A methionine on a loop of the target lends its long, flexible side chain to a hydrophobic patch, which continues along a neighbouring helix and is bordered by arginine and lysine. The target is a polyketide cyclase from an unclassified Frigoribacterium, possibly just one domain of it, and the binder is a helical minibinder of 70 residues. All structures and outcomes here are computed predictions, untested by experiment.

Target sequence: MPLQPVQRNLDLTTSLPPHEVAGRVADFLHELTHRPTTTARTGIVKAGSRLAYRIVGGVMNAGKKRLPMIVSWSITENGSGSGIHLEMKSDEGTYGFATRWHYQAYEQRFTQLERNLQSRFA

Starting binder sequence: SINFRAFGRLPRSSQRIILRIVRLFRRAGVSEGIVESAANELIELVRRGEADDESLNDVVEAIEQNLREQ

Co-folded model of the target and the binder:
């Protein structure tokens, strides 16, 4: 049976204009991916690595920061500010041994990332 | 032990990256048995076309990040 993806959806509102929101989302994505990112108002990126997670994840803590995921976002203009929709999905592919550790690792990581993103708009 | 016969059949670029991964694991203090097991898994994945240089470099980056954060 294929693994069910772990998913987290986040909706935020802010008084900031969309271009400033795009900058803060880009900073979040840069910290997540360790790569240059875009200030586009909508998009999708991959973070982590299936191979790094598989090879390193059982050996050292850095593997947990490499949990493979797909992150998509959209920023909309509201009359008085902006809305942000962000989605994080697990991207483990054929990583075959789903356990409670698998789900717990993603849930913990997504909760941490959700809090991190929210803090950028507090 | 590392499967040197299978390793020798890999593309040279993959060989170089796998050796770097081995050296980084050793620098990080990973036990030799685990290093050898990881190396053999990487060799097999590359042989099957299930890993490429980009994905191997992701492994390098993960270990390097861990060493910097020590």
């Amino acid at each position: 049976m294929p693994l069910q993806p772990v998913q987290r959806n986040l909706d935020l509102t802010t008084s900031l204009p969309p271009h400033e929101v795009a900058g803060r989302v880009a900073d979040f994505l840069h910290e997540l991916t360790h790569r240059p990112t875009t200030t586009a108002r909508t998009g999708i990126v991959k973070a982590g690595s299936r191979l790094a997670y598989r090879i390193v994840g059982g050996v050292m803590n850095a593997g947990k920061k490499r949990l493979p995921m797909i992150v998509s976002w959209s920023i909309t203009e509201n009359g008085s500010g902006s809305g942000i929709h962000l989605e994080m999905k697990s991207d483990e592919g054929t990583y075959g041994f789903a356990t409670r550790w698998h789900y717990q690792a993603y849930e913990q990581r997504f909760t941490q990332l959700e809090r991190n993103l929210q803090s950028r708009f507090a | 032990s590392i499967n040197f016969r299978a390793f020798g059949r890999l593309p040279r670029s993959s060989q170089r990256i796998i050796l770097r991964i081995v050296r980084l694991f050793r620098r990080a203090g990973v036990s030799e048995g685990i290093v050898e097991s990881a190396a053999n898994e990487l060799i097999e994945l590359v042989r099957r076309g299930e890993a490429d240089d980009e994905s191997l470099n992701d492994v390098v980056e993960a270990i390097e990040q861990n060493l910097r954060e020590q």

The starting binder meets the target's L51, I55, V59 and M60 mainly with hydrophobic side chains from helices 2, 3 and 4, while polar groups reach the target's H34, S49, R54, K65 and R66. Each mutant is made from the incumbent, the best design so far, and compared with it. Substitutions are always in the binder.

## Mutant 1

The substitutions are V to R at position 30, L to N at position 42 and I to Y at position 63. The original residues touch the target's V59, its L51 and I55, and its M60, respectively. Binding is predicted to be far looser than the incumbent's. The model cannot place the mutant reliably. Charged and polar groups probably suit this greasy patch poorly, though the individual effects cannot be separated.

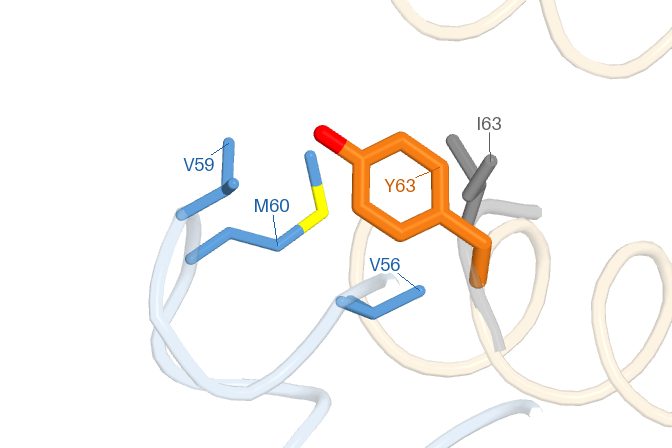
I to Y at position 63, overlaid on the earlier design's pose near target V56, V59 and M60, with the old side chain gray, the new one orange and target residues blue. The close-ups each come from a single predicted structure, whose polar contacts are dashed; the discussion ignores those that don't recur across predictions.

## Mutant 2

The only substitution is I to V at position 63, where the helix 4 isoleucine rests against the target's M60. Predicted binding goes down. Valine still reaches M60, so the contacts alone do not explain the drop. Being one carbon smaller, it may fill the space less completely.

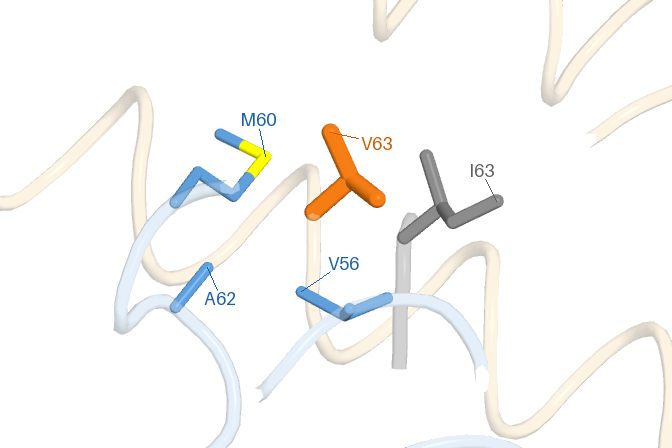
I to V at position 63, with target V56, M60 and A62.

## Mutant 3

A to K at position 51 replaces a loop alanine that just grazes the target's L51. In this mutant, the modelled association is much weaker than in the incumbent. No dependable binding geometry emerges. A long, charged side chain may be hard to accommodate beside the target's leucine, or may disturb the binder's loop.

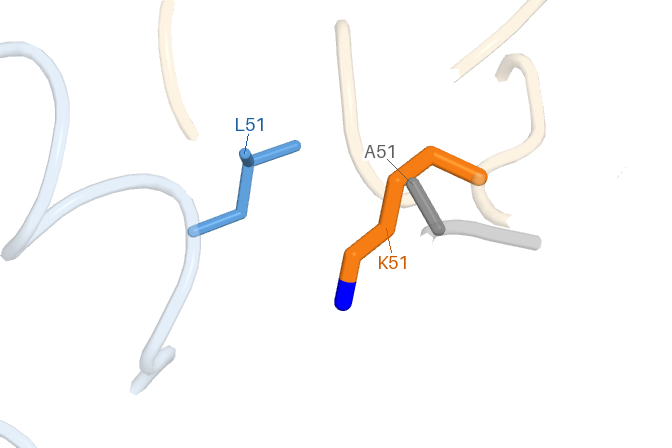
A to K at position 51, beside target L51.

## Mutant 4

This mutant combines F to V at position 25, S to T at position 55 and I to M at position 63. The phenylalanine spans the target's I55, V59 and M60, the serine touches its L51, and the isoleucine meets its M60. The mutant is expected to be a far weaker binder, and its placement is uncertain. Valine is unlikely to cover as much surface as an aromatic ring, but any of the three substitutions could contribute.

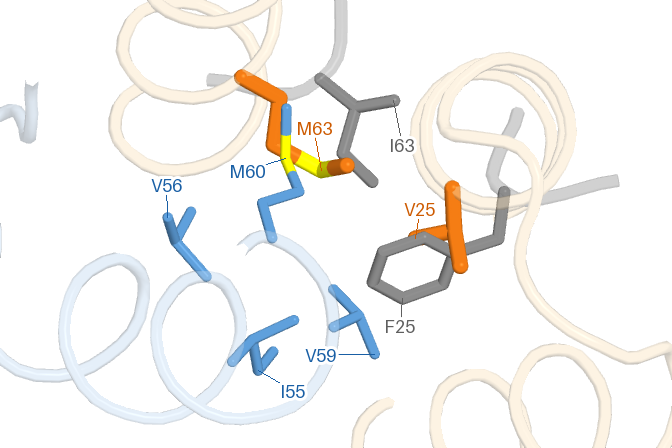
F to V at position 25 and I to M at position 63, with target I55, V56, V59 and M60.

## Mutant 5

Here the substitutions are A to W at position 38, L to F at position 45 and A to P at position 51. The alanines lightly touch the target's I55 and L51, respectively, and the leucine lies against its R54. The binder's predicted hold loosens sharply, leaving no trustworthy complex to inspect. The aromatic rings may crowd helix 3, and proline may constrain the following loop.

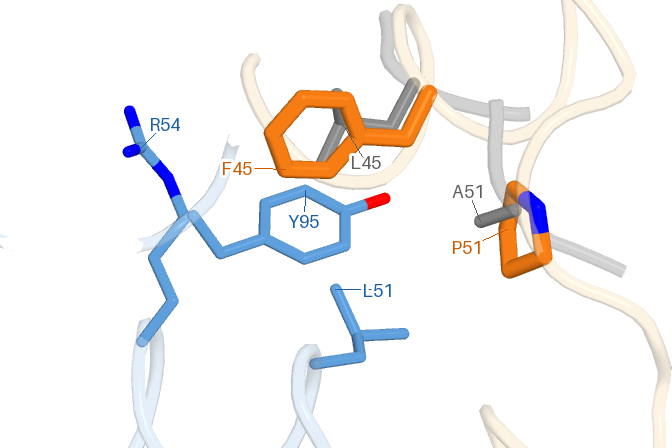
L to F at position 45 and A to P at position 51, with target L51, R54 and Y95.

## Mutant 6

The substitutions are S to E at position 14, E to V at position 41 and Q to E at position 65. The serine has no lasting target contact. The glutamate forms a salt bridge with the target's R54 and touches its I55, while the glutamine hydrogen-bonds to its H34 and R66. The combination is predicted to enhance affinity, and all three substitutions carry forward in the new incumbent.

The binder's E65 now forms a salt bridge with the target's R66 and lies along its K65. Binder E14 makes no steady contact, V41 only brushes the target's I55, and both positions 41 and 45 lose their hold on the target's R54. A negative charge beside two basic residues is a plausible source of the gain, although this substitution is not tested alone.

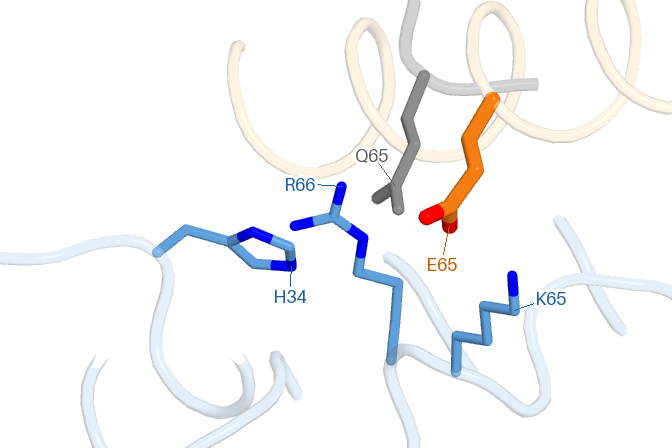
Q to E at position 65, with target H34, K65 and R66.

## Mutant 7

F to L at position 25 and V to L at position 30 come with D to Q at position 58. The phenylalanine covers the target's I55, V59 and M60, the valine touches its V59, and the aspartate hydrogen-bonds to its S49. The computed binding is looser than the incumbent's.

Binder L25 only skims the target's V56 and M60, L30 shifts to M60, and Q58 stays against S49 without the hydrogen bond. Binder V41 and I63 gain hydrophobic contacts while S55 and A62 lose some. Reduced coverage of the patch and the missing hydrogen bond could both matter.

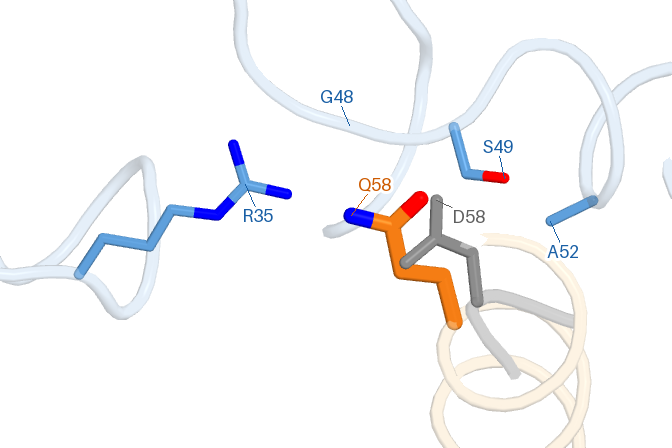
D to Q at position 58, with target R35, G48, S49 and A52.

## Mutant 8

E to G at position 50 removes a loop side chain from a residue in marginal contact with the target's Y95. Predicted binding is essentially flat, and the incumbent stays. Glycine makes no persistent target contact, which suggests that the glutamate contributes little in this design.

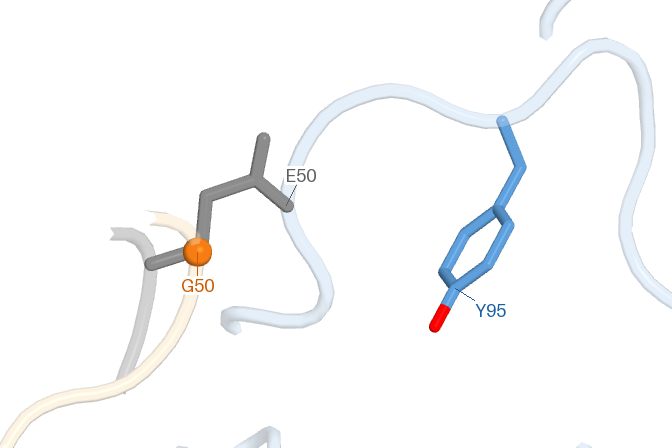
E to G at position 50, near target Y95.

## Mutant 9

This mutant carries V to L at position 46, S to T at position 55 and N to E at position 57. Of the original residues, only the serine steadily touches the target, at L51. The modelled association is much weaker than the incumbent's, with no well-defined docking position. Threonine's extra methyl group may fit badly against the target's L51, but the other substitutions could act through the binder's own fold.

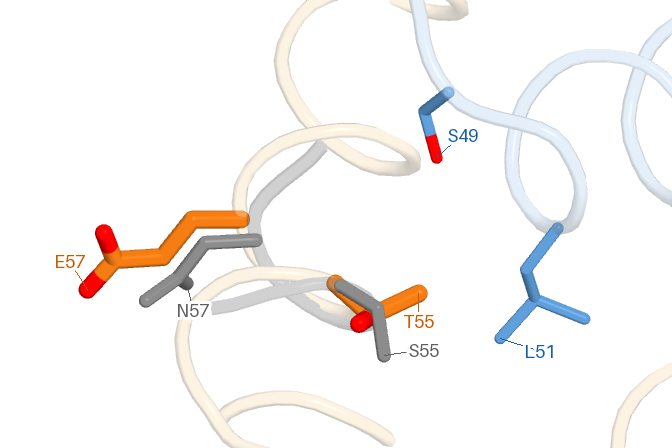
S to T at position 55 and N to E at position 57, with target S49 and L51.

## Mutant 10

Helix 4 receives E to I at position 65, N to L at position 66 and E to Q at position 69. The glutamates form salt bridges with the target's R66 and K65, respectively, and the asparagine rests on its M60. The result is a weaker predicted binder.

Binder I65 now touches the target's H34, L66 meets its M60 and A62, and Q69 hydrogen-bonds to its K65. Both original salt bridges disappear, although binder E61 gains one with the target's R35. Binder A62 also leaves the target's V56, and I63 leaves its M60. Lost charge pairing and displaced packing probably outweigh the additions.

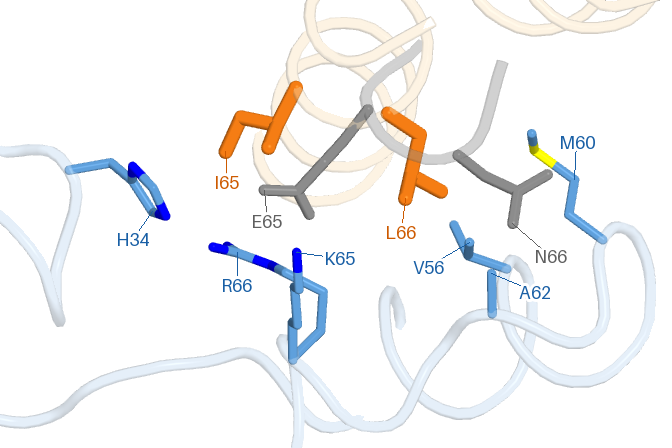
N to L at position 66 and E to I at position 65, with target H34, V56, M60, A62, K65 and R66.

## Mutant 11

The substitutions are L to F at position 56, D to L at position 58 and A to Q at position 62. The leucine grazes the target's L51, the aspartate hydrogen-bonds to its S49, and the alanine sits against its V56 and R66. The expected hold on the target loosens greatly, and the mutant has no reliable placement. Leucine cannot supply the aspartate's hydrogen bond, and glutamine may be too long for the alanine's space, though neither effect is isolated.

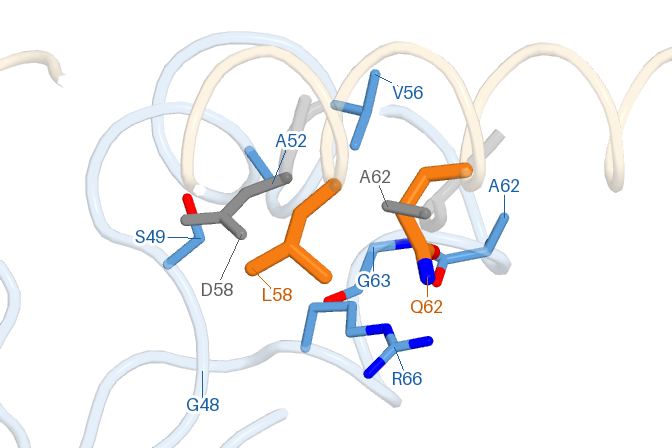
A to Q at position 62 and D to L at position 58, with target residues including S49, V56 and R66.

## Mutant 12

S to T at position 55 and L to V at position 56 alter residues that touch the target's L51, the leucine only lightly. They accompany I to R at position 63, next to the target's M60. Together they are predicted to reduce affinity severely. The bound arrangement is unresolved. Arginine brings charge to a hydrophobic surface, and adjacent beta-branched residues may also destabilise helix 4.

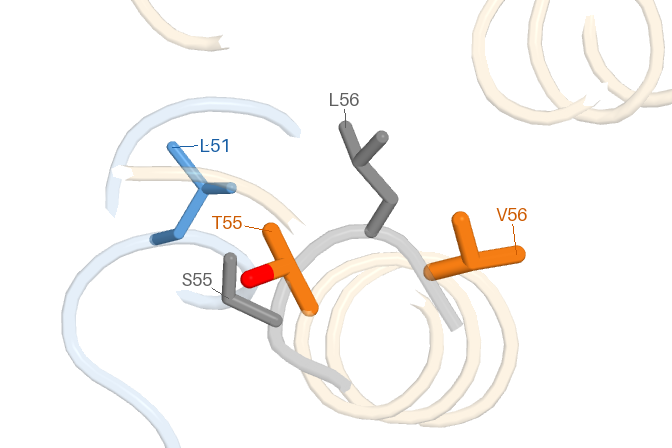
S to T at position 55 and L to V at position 56, overlaid on the earlier design's pose beside target L51.

## Mutant 13

This mutant has A to S at position 38, L to A at position 56 and E to I at position 65. The alanine and leucine make faint contact with the target's V59 and L51, respectively, while the glutamate lies along its K65 and pairs with its R66. Binding is likely far looser in the prediction, which offers no convincing complex. Isoleucine again rules out the salt bridge, and the other substitutions may weaken the binder's internal packing.

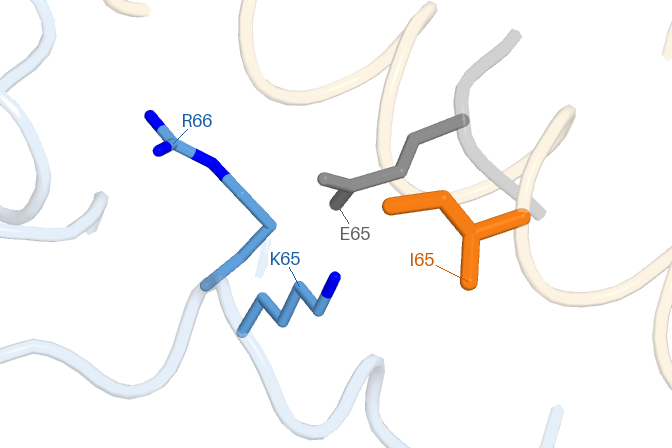
E to I at position 65, with target K65 and R66.

## Mutant 14

The substitutions are F to Y at position 25, I to L at position 34 and S to N at position 55. The phenylalanine contacts the target's I55, V59 and M60, the isoleucine its V59, and the serine its L51. Computed binding falls steeply, and the model is unsure where the mutant sits. Tyrosine's hydroxyl may lack a partner in the hydrophobic patch, and asparagine, like threonine, may be too large for position 55.

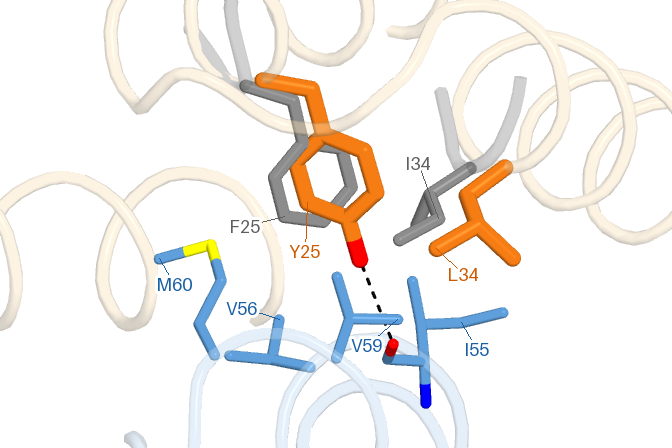
F to Y at position 25 and I to L at position 34, with target I55, V56, V59 and M60.

## Mutant 15

N to G at position 66 removes the helix 4 side chain that rests on the target's M60. The predicted association is much stronger than the incumbent's, and this mutant becomes the incumbent, with the glycine carried forward.

Binder G66 only grazes the target's M60 and A62. Elsewhere, binder F25 and I63 gain contact with the target's V56, and V41 settles against its I55. Binder F25 leaves the target's M60, I34 leaves its V59, and E61 loses a salt bridge with its R66. Glycine usually costs helix stability, so the gain probably comes from making room for the binder to seat differently. That reading also fits the poorer result of the mutant with a bulky leucine here.

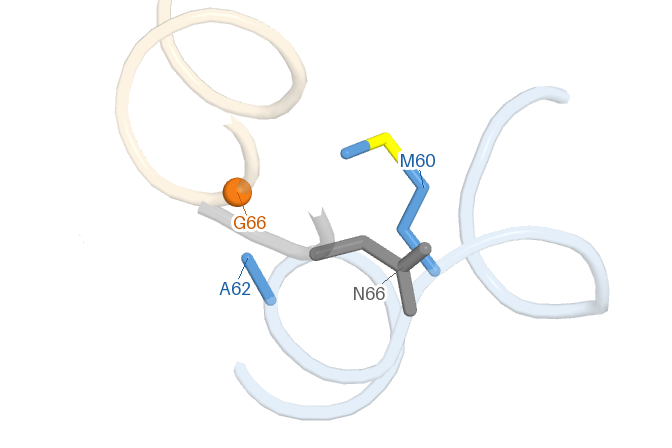
N to G at position 66, with target M60 and A62.

## Mutant 16

L to I at position 45 joins D to E at position 58 and E to W at position 69. The leucine now lies against the target's Y95, the aspartate hydrogen-bonds to its S49, and the glutamate pairs with its K65. The mutant is expected to be a much weaker binder.

Binder I45 only brushes the target's L51 and R54, and W69 hardly reaches its K65. Binder E58 keeps the hydrogen bond and adds a salt bridge with the target's R35. Binder F25 trades the target's V56 for M60, and S55 leaves its L51. The new charge pair apparently cannot offset the lost packing and the broken bridge to K65.

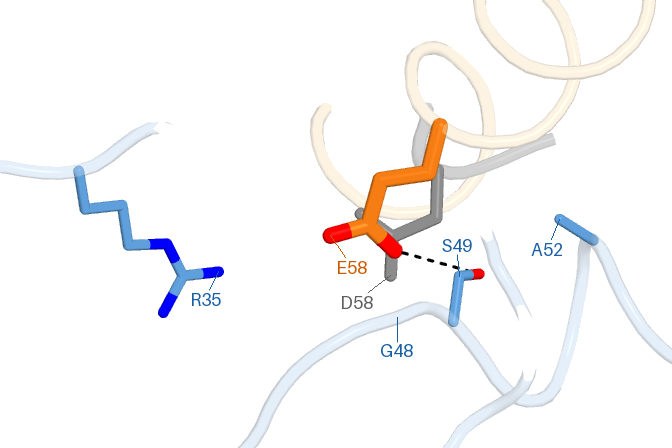
D to E at position 58, with target R35, G48, S49 and A52.

## Mutant 17

L to W at position 56 replaces a leucine that only skims the target's L51. The modelled hold on the target loosens. Tryptophan makes fuller contact with L51, but binder L42 loses its own contact there, while binder F25 and I34 regain the target's M60 and V59, respectively. The large ring may shift the binder out of its preferred seating, so added contact need not help.

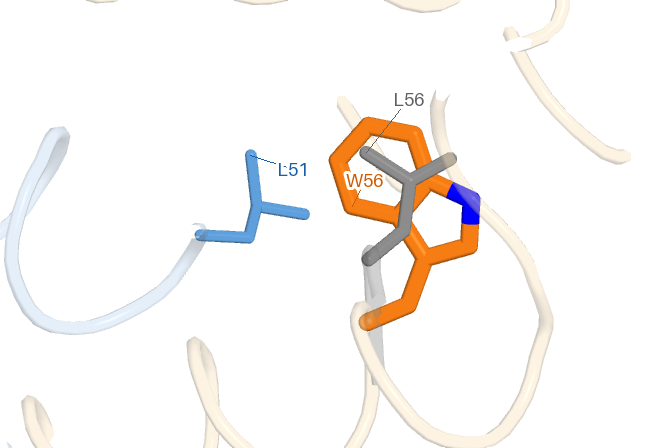
L to W at position 56, beside target L51.

## Mutant 18

I to H at position 63 replaces the isoleucine lying against the target's V56 and M60. The substitution is predicted to reduce affinity drastically, and no credible bound structure results. A flat, polar ring is probably a poor replacement on this hydrophobic surface. Together with the valine result, this suggests that both chemistry and fit matter here.

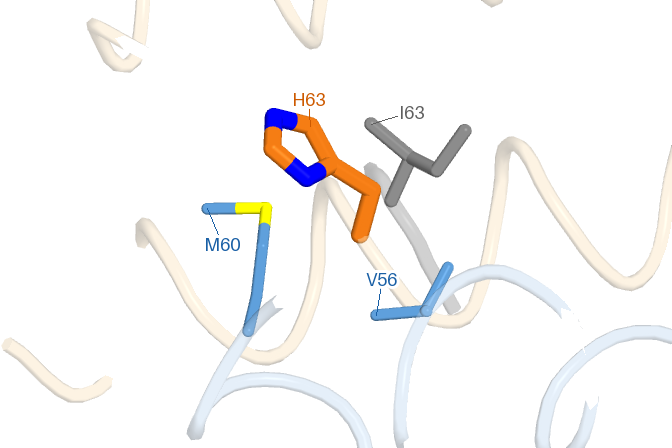
I to H at position 63, with target V56 and M60.

## The resulting design

The best design overall is mutant 15, which carries S to E at position 14, E to V at position 41, Q to E at position 65 and N to G at position 66. It is predicted to bind far better than the starting design, and its interface is modelled with confidence.

Final binder sequence: SINFRAFGRLPRSEQRIILRIVRLFRRAGVSEGIVESAANVLIELVRRGEADDESLNDVVEAIEEGLREQ

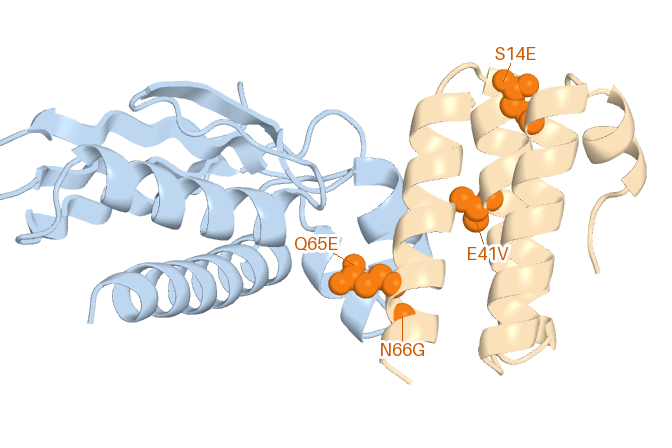
The whole final complex, with the target pale blue, the binder pale orange and the side chains that differ from the start shown as orange spheres.

## What this target wants

The predictions favor a closely fitted hydrophobic centre. Binder F25 covers the target's I55, V56 and V59, and binder I63 meets its V56 and M60. Around them, binder V41, L42 and V59 lie against the target's helix, A28 and V30 meet its loop, and L45 reaches its Y95. Isoleucine is preferred at position 63, where valine and histidine each lower predicted affinity on their own.

Small residues are favored where the binder approaches closely. The evidence is clearest for glycine at position 66 and for alanine over lysine at position 51. Serine at position 55 and alanine at position 62 also look worth keeping, though they are only changed in combination.

At the rim, the predictions favor acidic side chains. Binder D58 hydrogen-bonds to the target's S49, while E61, E65 and E69 pair with its R35, R66 and K65, respectively. The salt bridge to the target's R54 appears dispensable. The predictions argue against polar or charged groups in the hydrophobic centre, against trading away the acids at positions 65 and 69, and against adding bulk at positions 56 or 66 merely to gain contact.